The target is DNA-directed RNA polymerase subunit omega from Lentisphaerota.

Target sequence: MNAKFLEKARKVIPDPRKLVIIASRRAKHLTRGARPMVRTTDDNPLNVALLEIGEGLITFEEPKETKESKESKK

Starting nanobody, numbered sequentially along the chain: QVKLEESGGGLVQAGGSLRLSCAASERTDGIKAMAWFRQAPGAEREFVAVILWSSGNTYYADSVKGRFTISRDNAKVTVYLQMNNLKREDTAVYFCAVTLDSVVTRGPDTYDYWGQGTQVTVSS

The two are predicted to dock like this:
């Protein structure tokens, strides 16, 4: 995993669970033959996906949040 | 299958405006995003704009930001592209595209259904 690509991607998608899901699904696109949207010598699909996220080229259609996630008010 | 019907292309002078429309029909309940791409002669198909169907969030290629606006009519399942201050480099066939994937990209390879394309020609 490319640490610089990951760091930049985290700034775009700070939630680590969401980042893993999005990056994994994009890497699957690339493995199935989708063309990268970035130029890089890195041929690892996960690293390519992280770079794409860090460049702001990937977005995620989320359902609206339906539950309170702030339960630690102690 | 989602069917896409595009309209609104044509010839326009530089600095002018056009509005493209794309209506989706049949099995539209799975649509996650609708997008516009364009392809100039001898070039690869390039991303123009996308609207996320549920949230309404919009994203644009840098080359069209501030000039083009993507919008939608949820009831008609229709997407629009308002193109203002048109330039000669905007000349292309414009394609409407749909993805059923919640991970929305700017690459054409991840879009599942495509319209036939509509020609936009910007004259000097």
């Amino acid at each position: 995993m490319n640490a610089k690509f990951l760091e930049k991607a985290r700034k775009v998608i700070p939630d680590p669970r969401k980042l893993v899901i999005i990056a994994s699904r994009r890497a699957k696109h690339l493995t199935r033959g989708a063309r990268p949207m970035v130029r890089t010598t890195d041929d690892n699909p996960l690293n390519v996906a992280l770079l794409e996220i860090g460049e702001g080229l990937i977005t995620f259609e989320e359902p609206k949040e339906t539950k309170e996630s702030k339960e630690s008010k102690k | 299958q989602v069917k896409l019907e595009e309209s609104g292309g044509g010839l326009v002078q530089a600095g002018g405006s056009l509005r493209l429309s794309c209506a989706a029909s049949e099995r539209t309940d799975g649509i996650k995003a609708m997008a516009w791409f364009r392809q100039a002669p001898g070039a690869e198909r390039e991303f123009v704009a996308v609207i996320l169907w549920s949230s309404g969030n919009t994203y644009y290629a840098d080359s069209v930001k501030g000039r083009f606006t993507i919008s939608r009519d949820n009831a008609k399942v229709t997407v629009y592209l308002q193109m203002n201050n048109l330039k000669r480099e905007d000349t292309a066939v414009y394609f409407c595209a749909v993805t059923l994937d919640s991970v929305v990209t700017r690459g054409p390879d991840t879009y599942d259904y495509w319209g036939q394309g509509t020609q936009v020609t910007v004259s000097s």

All structures and binding effects described here come from computer modelling, not from measurement.

## Candidate 1

What does S55G + D101S + T105I, spanning the binder's CDR2 and CDR3, do to the starting design?

Prediction: It binds far worse, and the starting design is kept. In that design, S55 hydrogen-bonds to target E61, D101 forms a salt bridge with target R25 and a hydrogen bond with H29, and T105 rests against target R26, M37 and I58. The candidate cannot be placed reliably on the target. Losing the polar side-chain links is a plausible cause, but the substitutions cannot be judged separately.

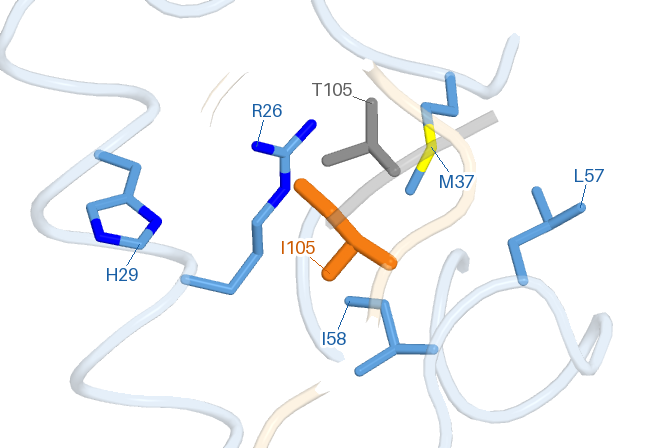
T105I near target R26, M37 and I58, with the old side chain in gray, the new one in orange and target residues in blue. The close-ups each come from a single predicted structure, whose polar contacts are dashed; the text follows the consensus of the predictions, so the two can differ.

## Candidate 2

How does the starting design respond to W53->R in CDR2?

Prediction: The substitution stabilizes the complex, and this becomes the best design so far. Tryptophan and arginine both only graze target E61, and binder S55 loses a backbone hydrogen bond to that residue, so the contacts do not explain the gain. A positive charge may suit this acidic stretch of the target, although no salt bridge appears.

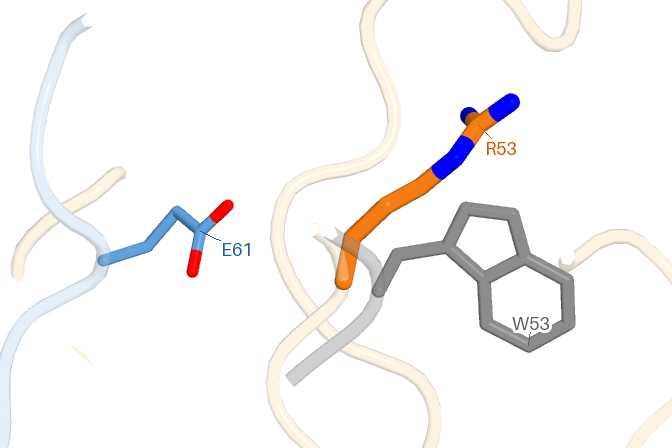
W53->R beside target E61.

## Candidate 3

What happens when R106->F puts an aromatic ring in CDR3?

Prediction: The candidate binds worse, so R106 stays. Both side chains lie against target L57, and F106 adds a hydrogen bond between its backbone and that of L57. Binder D109 gains a salt bridge with target R35, while binder T105 loses touch with target I58. A ring next to a leucine looks reasonable, and these mixed changes offer no clear reason for the decline.

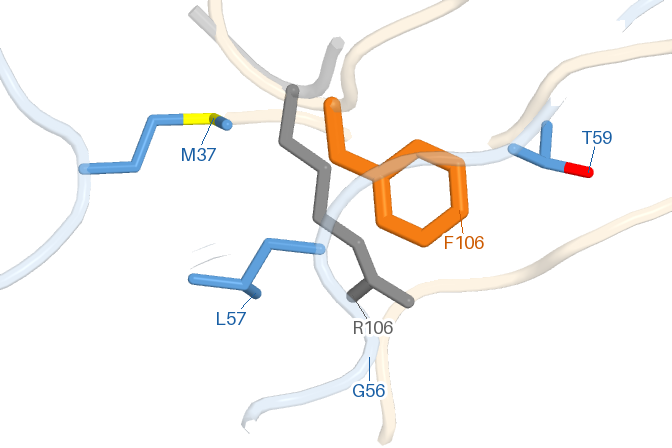
R106->F with target G56, L57 and T59.

## Candidate 4

What comes of S55->R + T105->V + R106->F?

Prediction: Together they strongly stabilize the complex, and all are carried forward. S55 only brushed target E61, whereas R55 reaches target K64. V105 keeps the threonine's contacts with target R26 and M37, though not I58. F106 spreads over target G56, L57 and T59 and bonds to the L57 backbone. Elsewhere, binder R53 gains a backbone hydrogen bond to E61, binder D109 pairs with target R35, and binder L52 leaves E61.

Since R106->F alone was unfavorable, the gain seems to need one or both of its companions. Valine has threonine's shape without the hydroxyl, which may suit a site beside methionine.

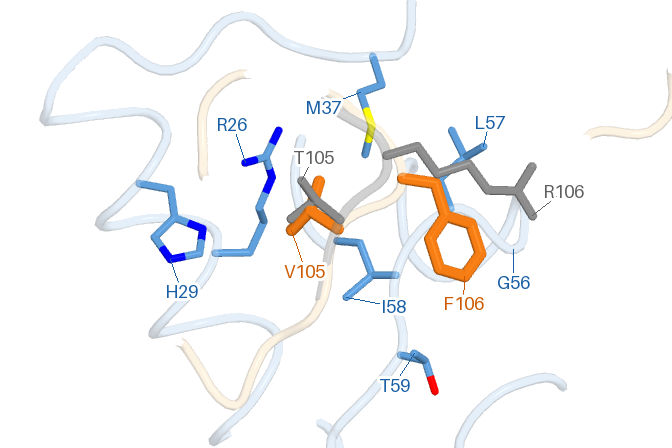
T105->V and R106->F near target R26, M37, L57 and T59.

## Candidate 5

How does the best design so far fare with L52->G + R53->W + F106->R?

Prediction: Binding is much worse, and none of these is kept. L52 leaned on target T59, while glycine merely skims E61. W53 lacks the backbone hydrogen bond that R53 made to E61. R106 still meets target L57 and bonds to the G56 backbone, but gives up the ring's contact with T59 and the backbone pairing with L57.

Binder Y59 also loses its hydrogen bond to T59, binder V104 its side-chain contact there, and binder S102 its hydrogen bond to target R25. The grip around T59 appears to loosen broadly.

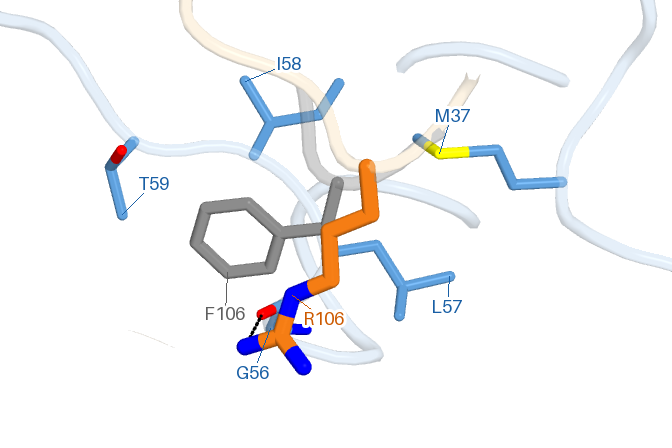
F106->R against target G56, L57 and T59.

## Candidate 6

What is the effect of R53->W + N57->S + V105->T?

Prediction: The complex is strongly destabilized, and the set is dropped. The contacts hardly change. W53 keeps the backbone hydrogen bond to target E61, T105 touches target R26 and M37 as valine did, and binder position 57 has no lasting contact in either form. Binder L52 even regains E61. The result fits a preference for arginine at 53, already seen in candidate 2, and perhaps for valine at 105, but it isolates neither.

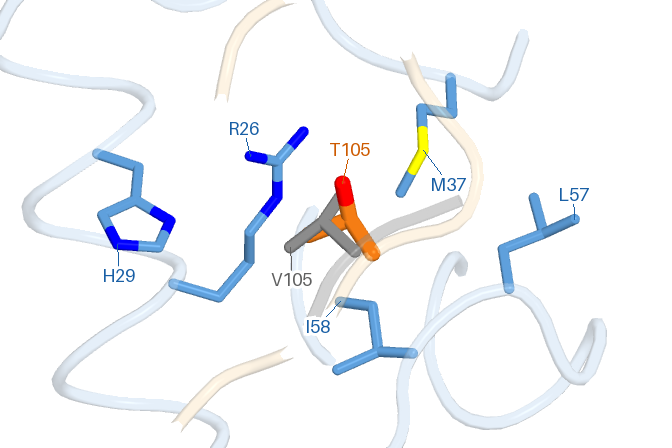
V105->T near target R26 and M37.

## Candidate 7

What does the extra carbon of V104->I do in CDR3?

Prediction: This design binds worse, so valine remains. Isoleucine preserves both the backbone pairing and the side-chain contact with target T59, and extends to target E61. Meanwhile, binder R53 loses its backbone hydrogen bond to E61. The added bulk may disturb the way CDR2 meets that residue.

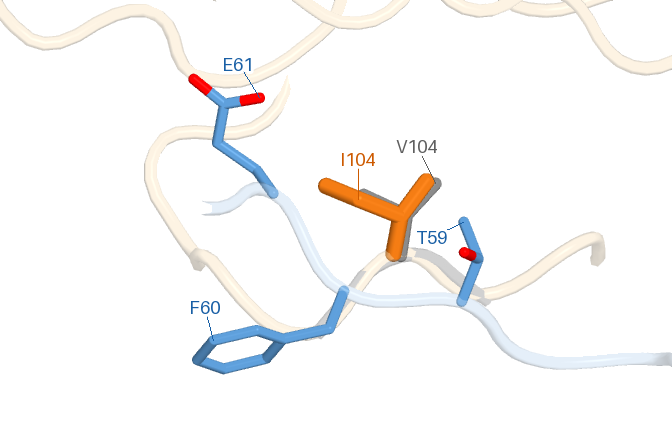
V104->I beside target T59 and E61.

## Candidate 8

How does T99->E + V104->I + Y111->W, all within CDR3, turn out?

Prediction: The combination binds better and becomes the best design so far. I104 again holds target T59 and reaches E61. Neither position 99 nor position 111 touches the target consistently, before or after. Binder V105 gains contact with target I58, while binder D101 and V103 lose theirs with target H29.

Because V104->I alone was unfavorable, T99->E, Y111->W or both probably make the difference. They may shape the loop from outside the interface, though the contacts do not establish this.

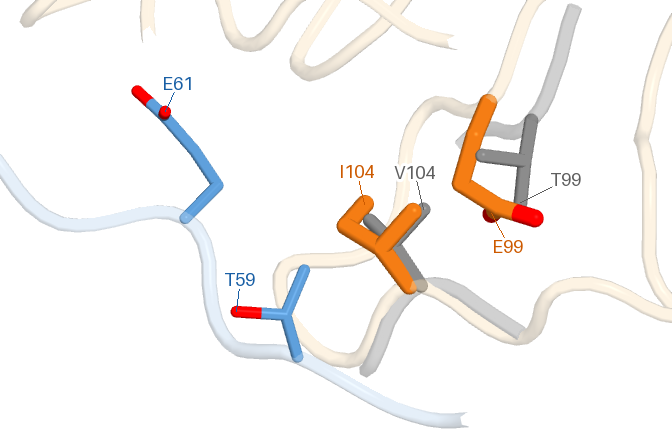
V104->I and T99->E, with target T59 and E61.

## Candidate 9

What follows from S54->N + S102->K + I104->Y?

Prediction: Far worse binding follows, and the candidate is set aside. Before the change, S54 hydrogen-bonds to target E61, S102 sits against target F60 and pairs with the E61 backbone, and I104 pairs with target T59. Afterwards, no dependable binding arrangement emerges. Each replacement is larger, so crowding along this stretch of the target is a reasonable guess.

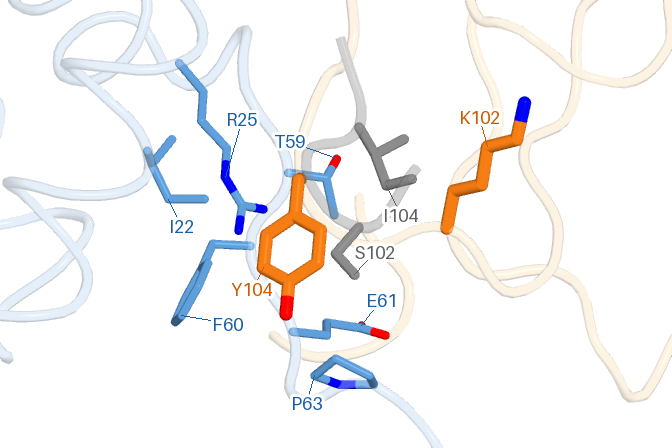
I104->Y and S102->K near target R25, T59, F60 and E61.

## Candidate 10

Where does D101->T + I104->G + G107->N lead in CDR3?

Prediction: It greatly destabilizes the complex and is not adopted. The model finds no convincing placement, so only the old contacts can guide an explanation. Threonine cannot replace the salt bridge from D101 to target R25. Glycine removes the side chain that covered target T59 and E61 and makes the backbone more flexible. Asparagine adds bulk where G107 lightly touched target M37. Any of these could contribute.

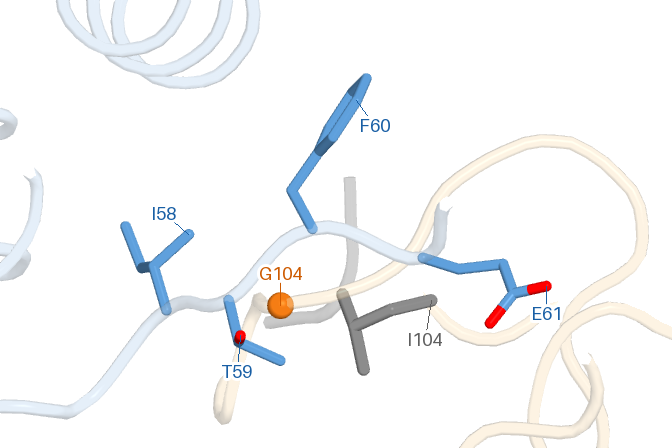
I104->G, laid onto the earlier design's pose, with target T59, F60 and E61.

## Candidate 11

What results from L52->G + R55->G + D101->S?

Prediction: The design binds much worse, and the substitutions are discarded. G52 loses the leucine's contact with target T59 and only grazes E61. R55 brushed target E62, P63 and K64, while G55 has no persistent contact. S101 stays faintly in touch with target R25 but cannot form a salt bridge. Binder S54 also loses its hydrogen bonds to E61, which suggests that the new glycines unsettle CDR2 just as CDR3 loses a charged anchor.

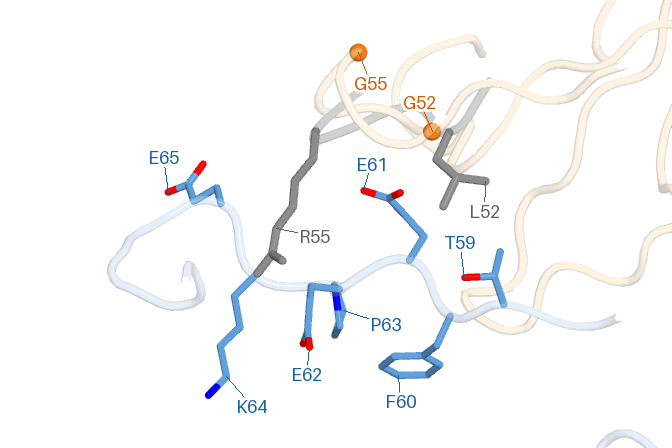
L52->G and R55->G near target T59, E61, E62, P63 and K64.

## Candidate 12

What does F106->S do on its own?

Prediction: It sharply destabilizes the complex, so phenylalanine stays. F106 lies against target L57 and T59 and pairs with the L57 backbone, whereas the serine variant has no trustworthy pose. Serine could in principle make the same backbone bond, which points to the side chain. Both phenylalanine and the earlier arginine offer L57 a sizeable surface that serine lacks.

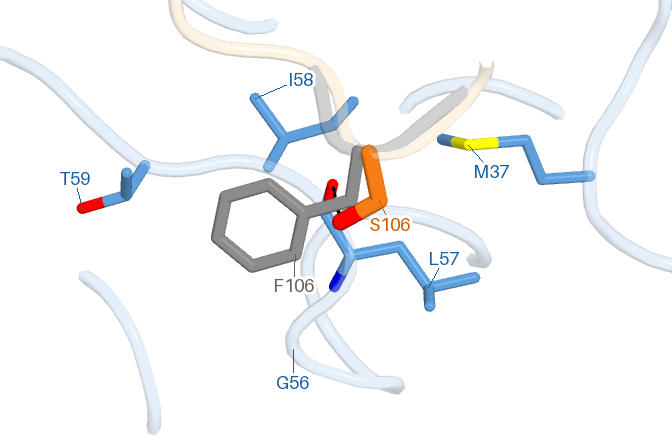
F106->S near target G56, L57 and T59.

## Candidate 13

How does I104->M, an exchange between hydrophobic residues, affect the complex?

Prediction: Binding becomes far worse, and isoleucine is retained. Methionine keeps both the backbone pairing and the side-chain contact with target T59 but loses E61. Binder D109 slips off target A34, and binder K76 comes close to the like-charged target K64, although binder D101 regains its hydrogen bond to target H29.

Valine also lacked the E61 contact, so that loss is an unlikely full explanation. Valine and isoleucine both branch next to the backbone, which favors an extended strand, and flexible methionine may support that shape less well.

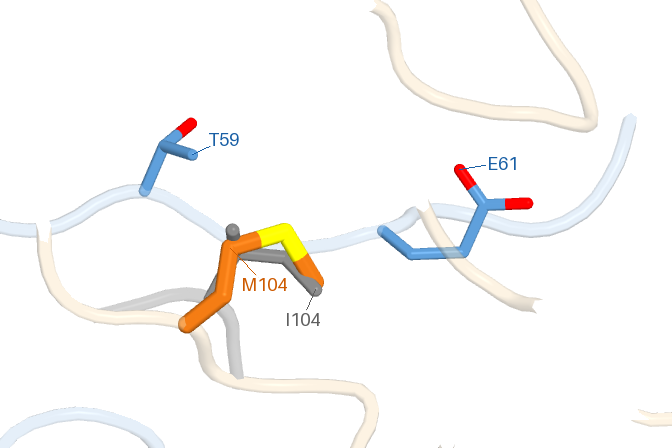
I104->M beside target T59 and E61.

## Candidate 14

What happens with R55->H + V105->Y + D109->K?

Prediction: The complex is heavily destabilized, leaving the best design so far unchanged. No reliable pose is found. R55 had only glancing contacts, but V105 nestled among target R26, M37 and I58, where tyrosine may be too large. D109 touched target A34 and held R35 through a salt bridge and a hydrogen bond to its backbone. Lysine would put a positive charge beside that arginine. Crowding and repulsion are both plausible, and this candidate cannot distinguish them.

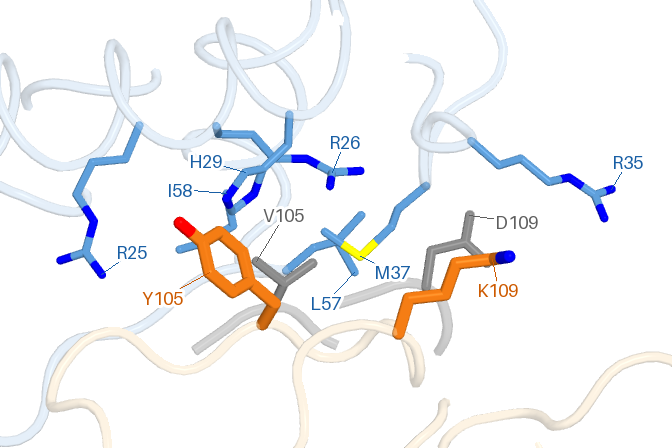
V105->Y and D109->K near target R26, R35, M37 and I58.

## Candidate 15

What is the outcome of placing an acid in CDR3 with F106->E?

Prediction: The candidate binds far worse and is not carried forward. The ring's contacts with target L57 and T59 give way to an uncertain placement of the whole binder. Glutamate brings a charge to a largely nonpolar spot, with less of the hydrocarbon reach that arginine has. Together with the serine result, this suggests that position 106 needs a substantial surface to cover L57.

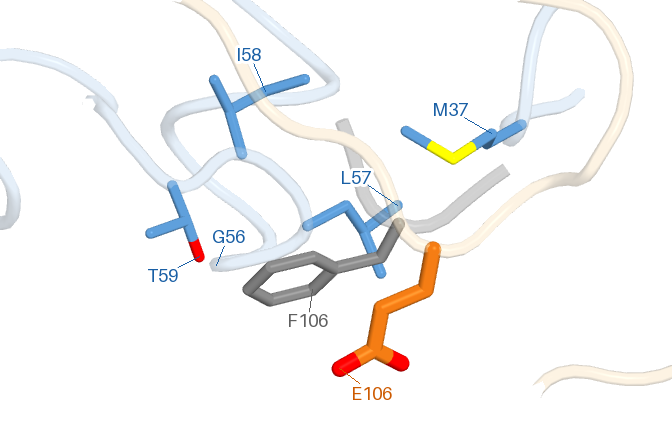
F106->E near target G56, L57 and T59.

## Candidate 16

How does S54->D in CDR2 change matters?

Prediction: It destabilizes the complex, so serine stays. S54 makes both backbone and side-chain hydrogen bonds with target E61. Aspartate keeps the backbone bond and touches E61 and target K64, but it loses the other bond and sets its negative charge near that of E61. Binder L52 and R55 gain contact with E61 as binder I104 loses it. Trading a hydrogen bond for repulsion probably outweighs the added contacts.

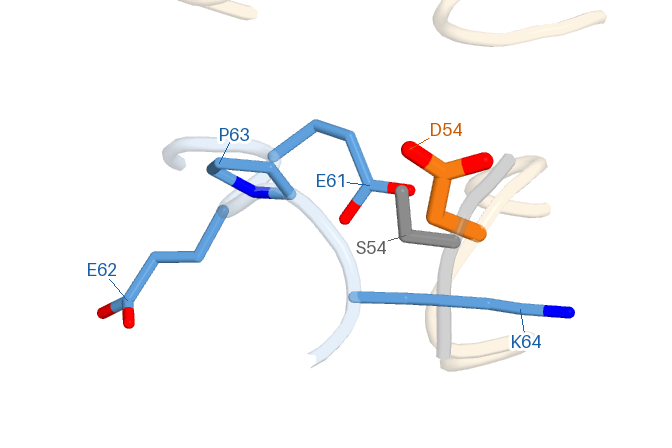
S54->D beside target E61 and K64.

## Candidate 17

What does S102->H + G107->I + T110->Y do to CDR3?

Prediction: Binding is much worse, and the set is rejected. S102 fitted against target F60 while pairing with the E61 backbone, G107 skimmed target M37, and T110 rested on target H29. With larger side chains at all these sites, the model cannot settle on a bound arrangement. The loop may lack room for them, though no single substitution can be blamed.

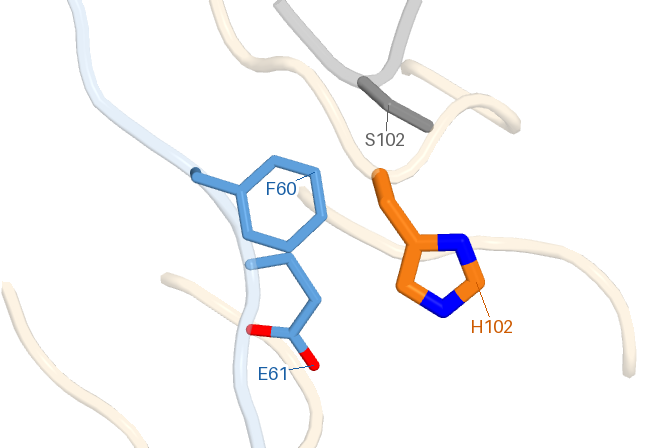
S102->H near target F60 and E61.

## The best design overall

Candidate 8 is the best design, and it is predicted to bind far better than the starting nanobody, with a confidently modelled interface. It carries W53->R + S55->R + T99->E + V104->I + T105->V + R106->F + Y111->W.

Final sequence: QVKLEESGGGLVQAGGSLRLSCAASERTDGIKAMAWFRQAPGAEREFVAVILRSRGNTYYADSVKGRFTISRDNAKVTVYLQMNNLKREDTAVYFCAVELDSVIVFGPDTWDYWGQGTQVTVSS

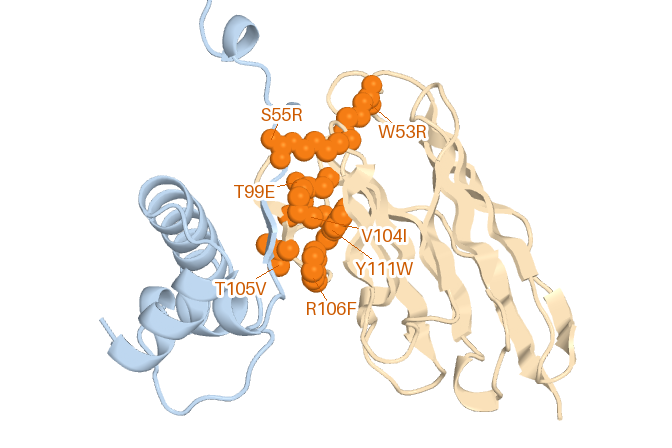
The whole final complex, with the target in pale blue, the binder in pale orange and the side chains that differ from the start as orange spheres.

## What this target wants

The predictions favor a CDR3 that runs along target residues 57 to 61, with the backbones of binder positions 102, 104 and 106 bonding to E61, T59 and L57. The preferred side chains are a small serine at 102, a branched valine or isoleucine at 104, a compact valine at 105 and a broad phenylalanine at 106, while V103 covers target I22, R25 and F60. I104 and F106 were improvements only in company with other substitutions, and the gain with I104 came alongside E99 and W111, which lie outside the interface.

Around this core, the favored design sets acids against target arginines: D101 with R25, and D109 and framework E44 with R35. In CDR2, it keeps L52 and Y59 on target T59, a hydrogen-bonding serine at 54, and arginines at 53 and 55 near target E61 to K64.

Single substitutions argue against aspartate at 54, methionine at 104, and serine or glutamate at 106. Combined substitutions suggest, less firmly, avoiding glycine at 52, 55 or 104, bulky residues at 102, 105, 107 or 110, and loss of the acids at 101 and 109.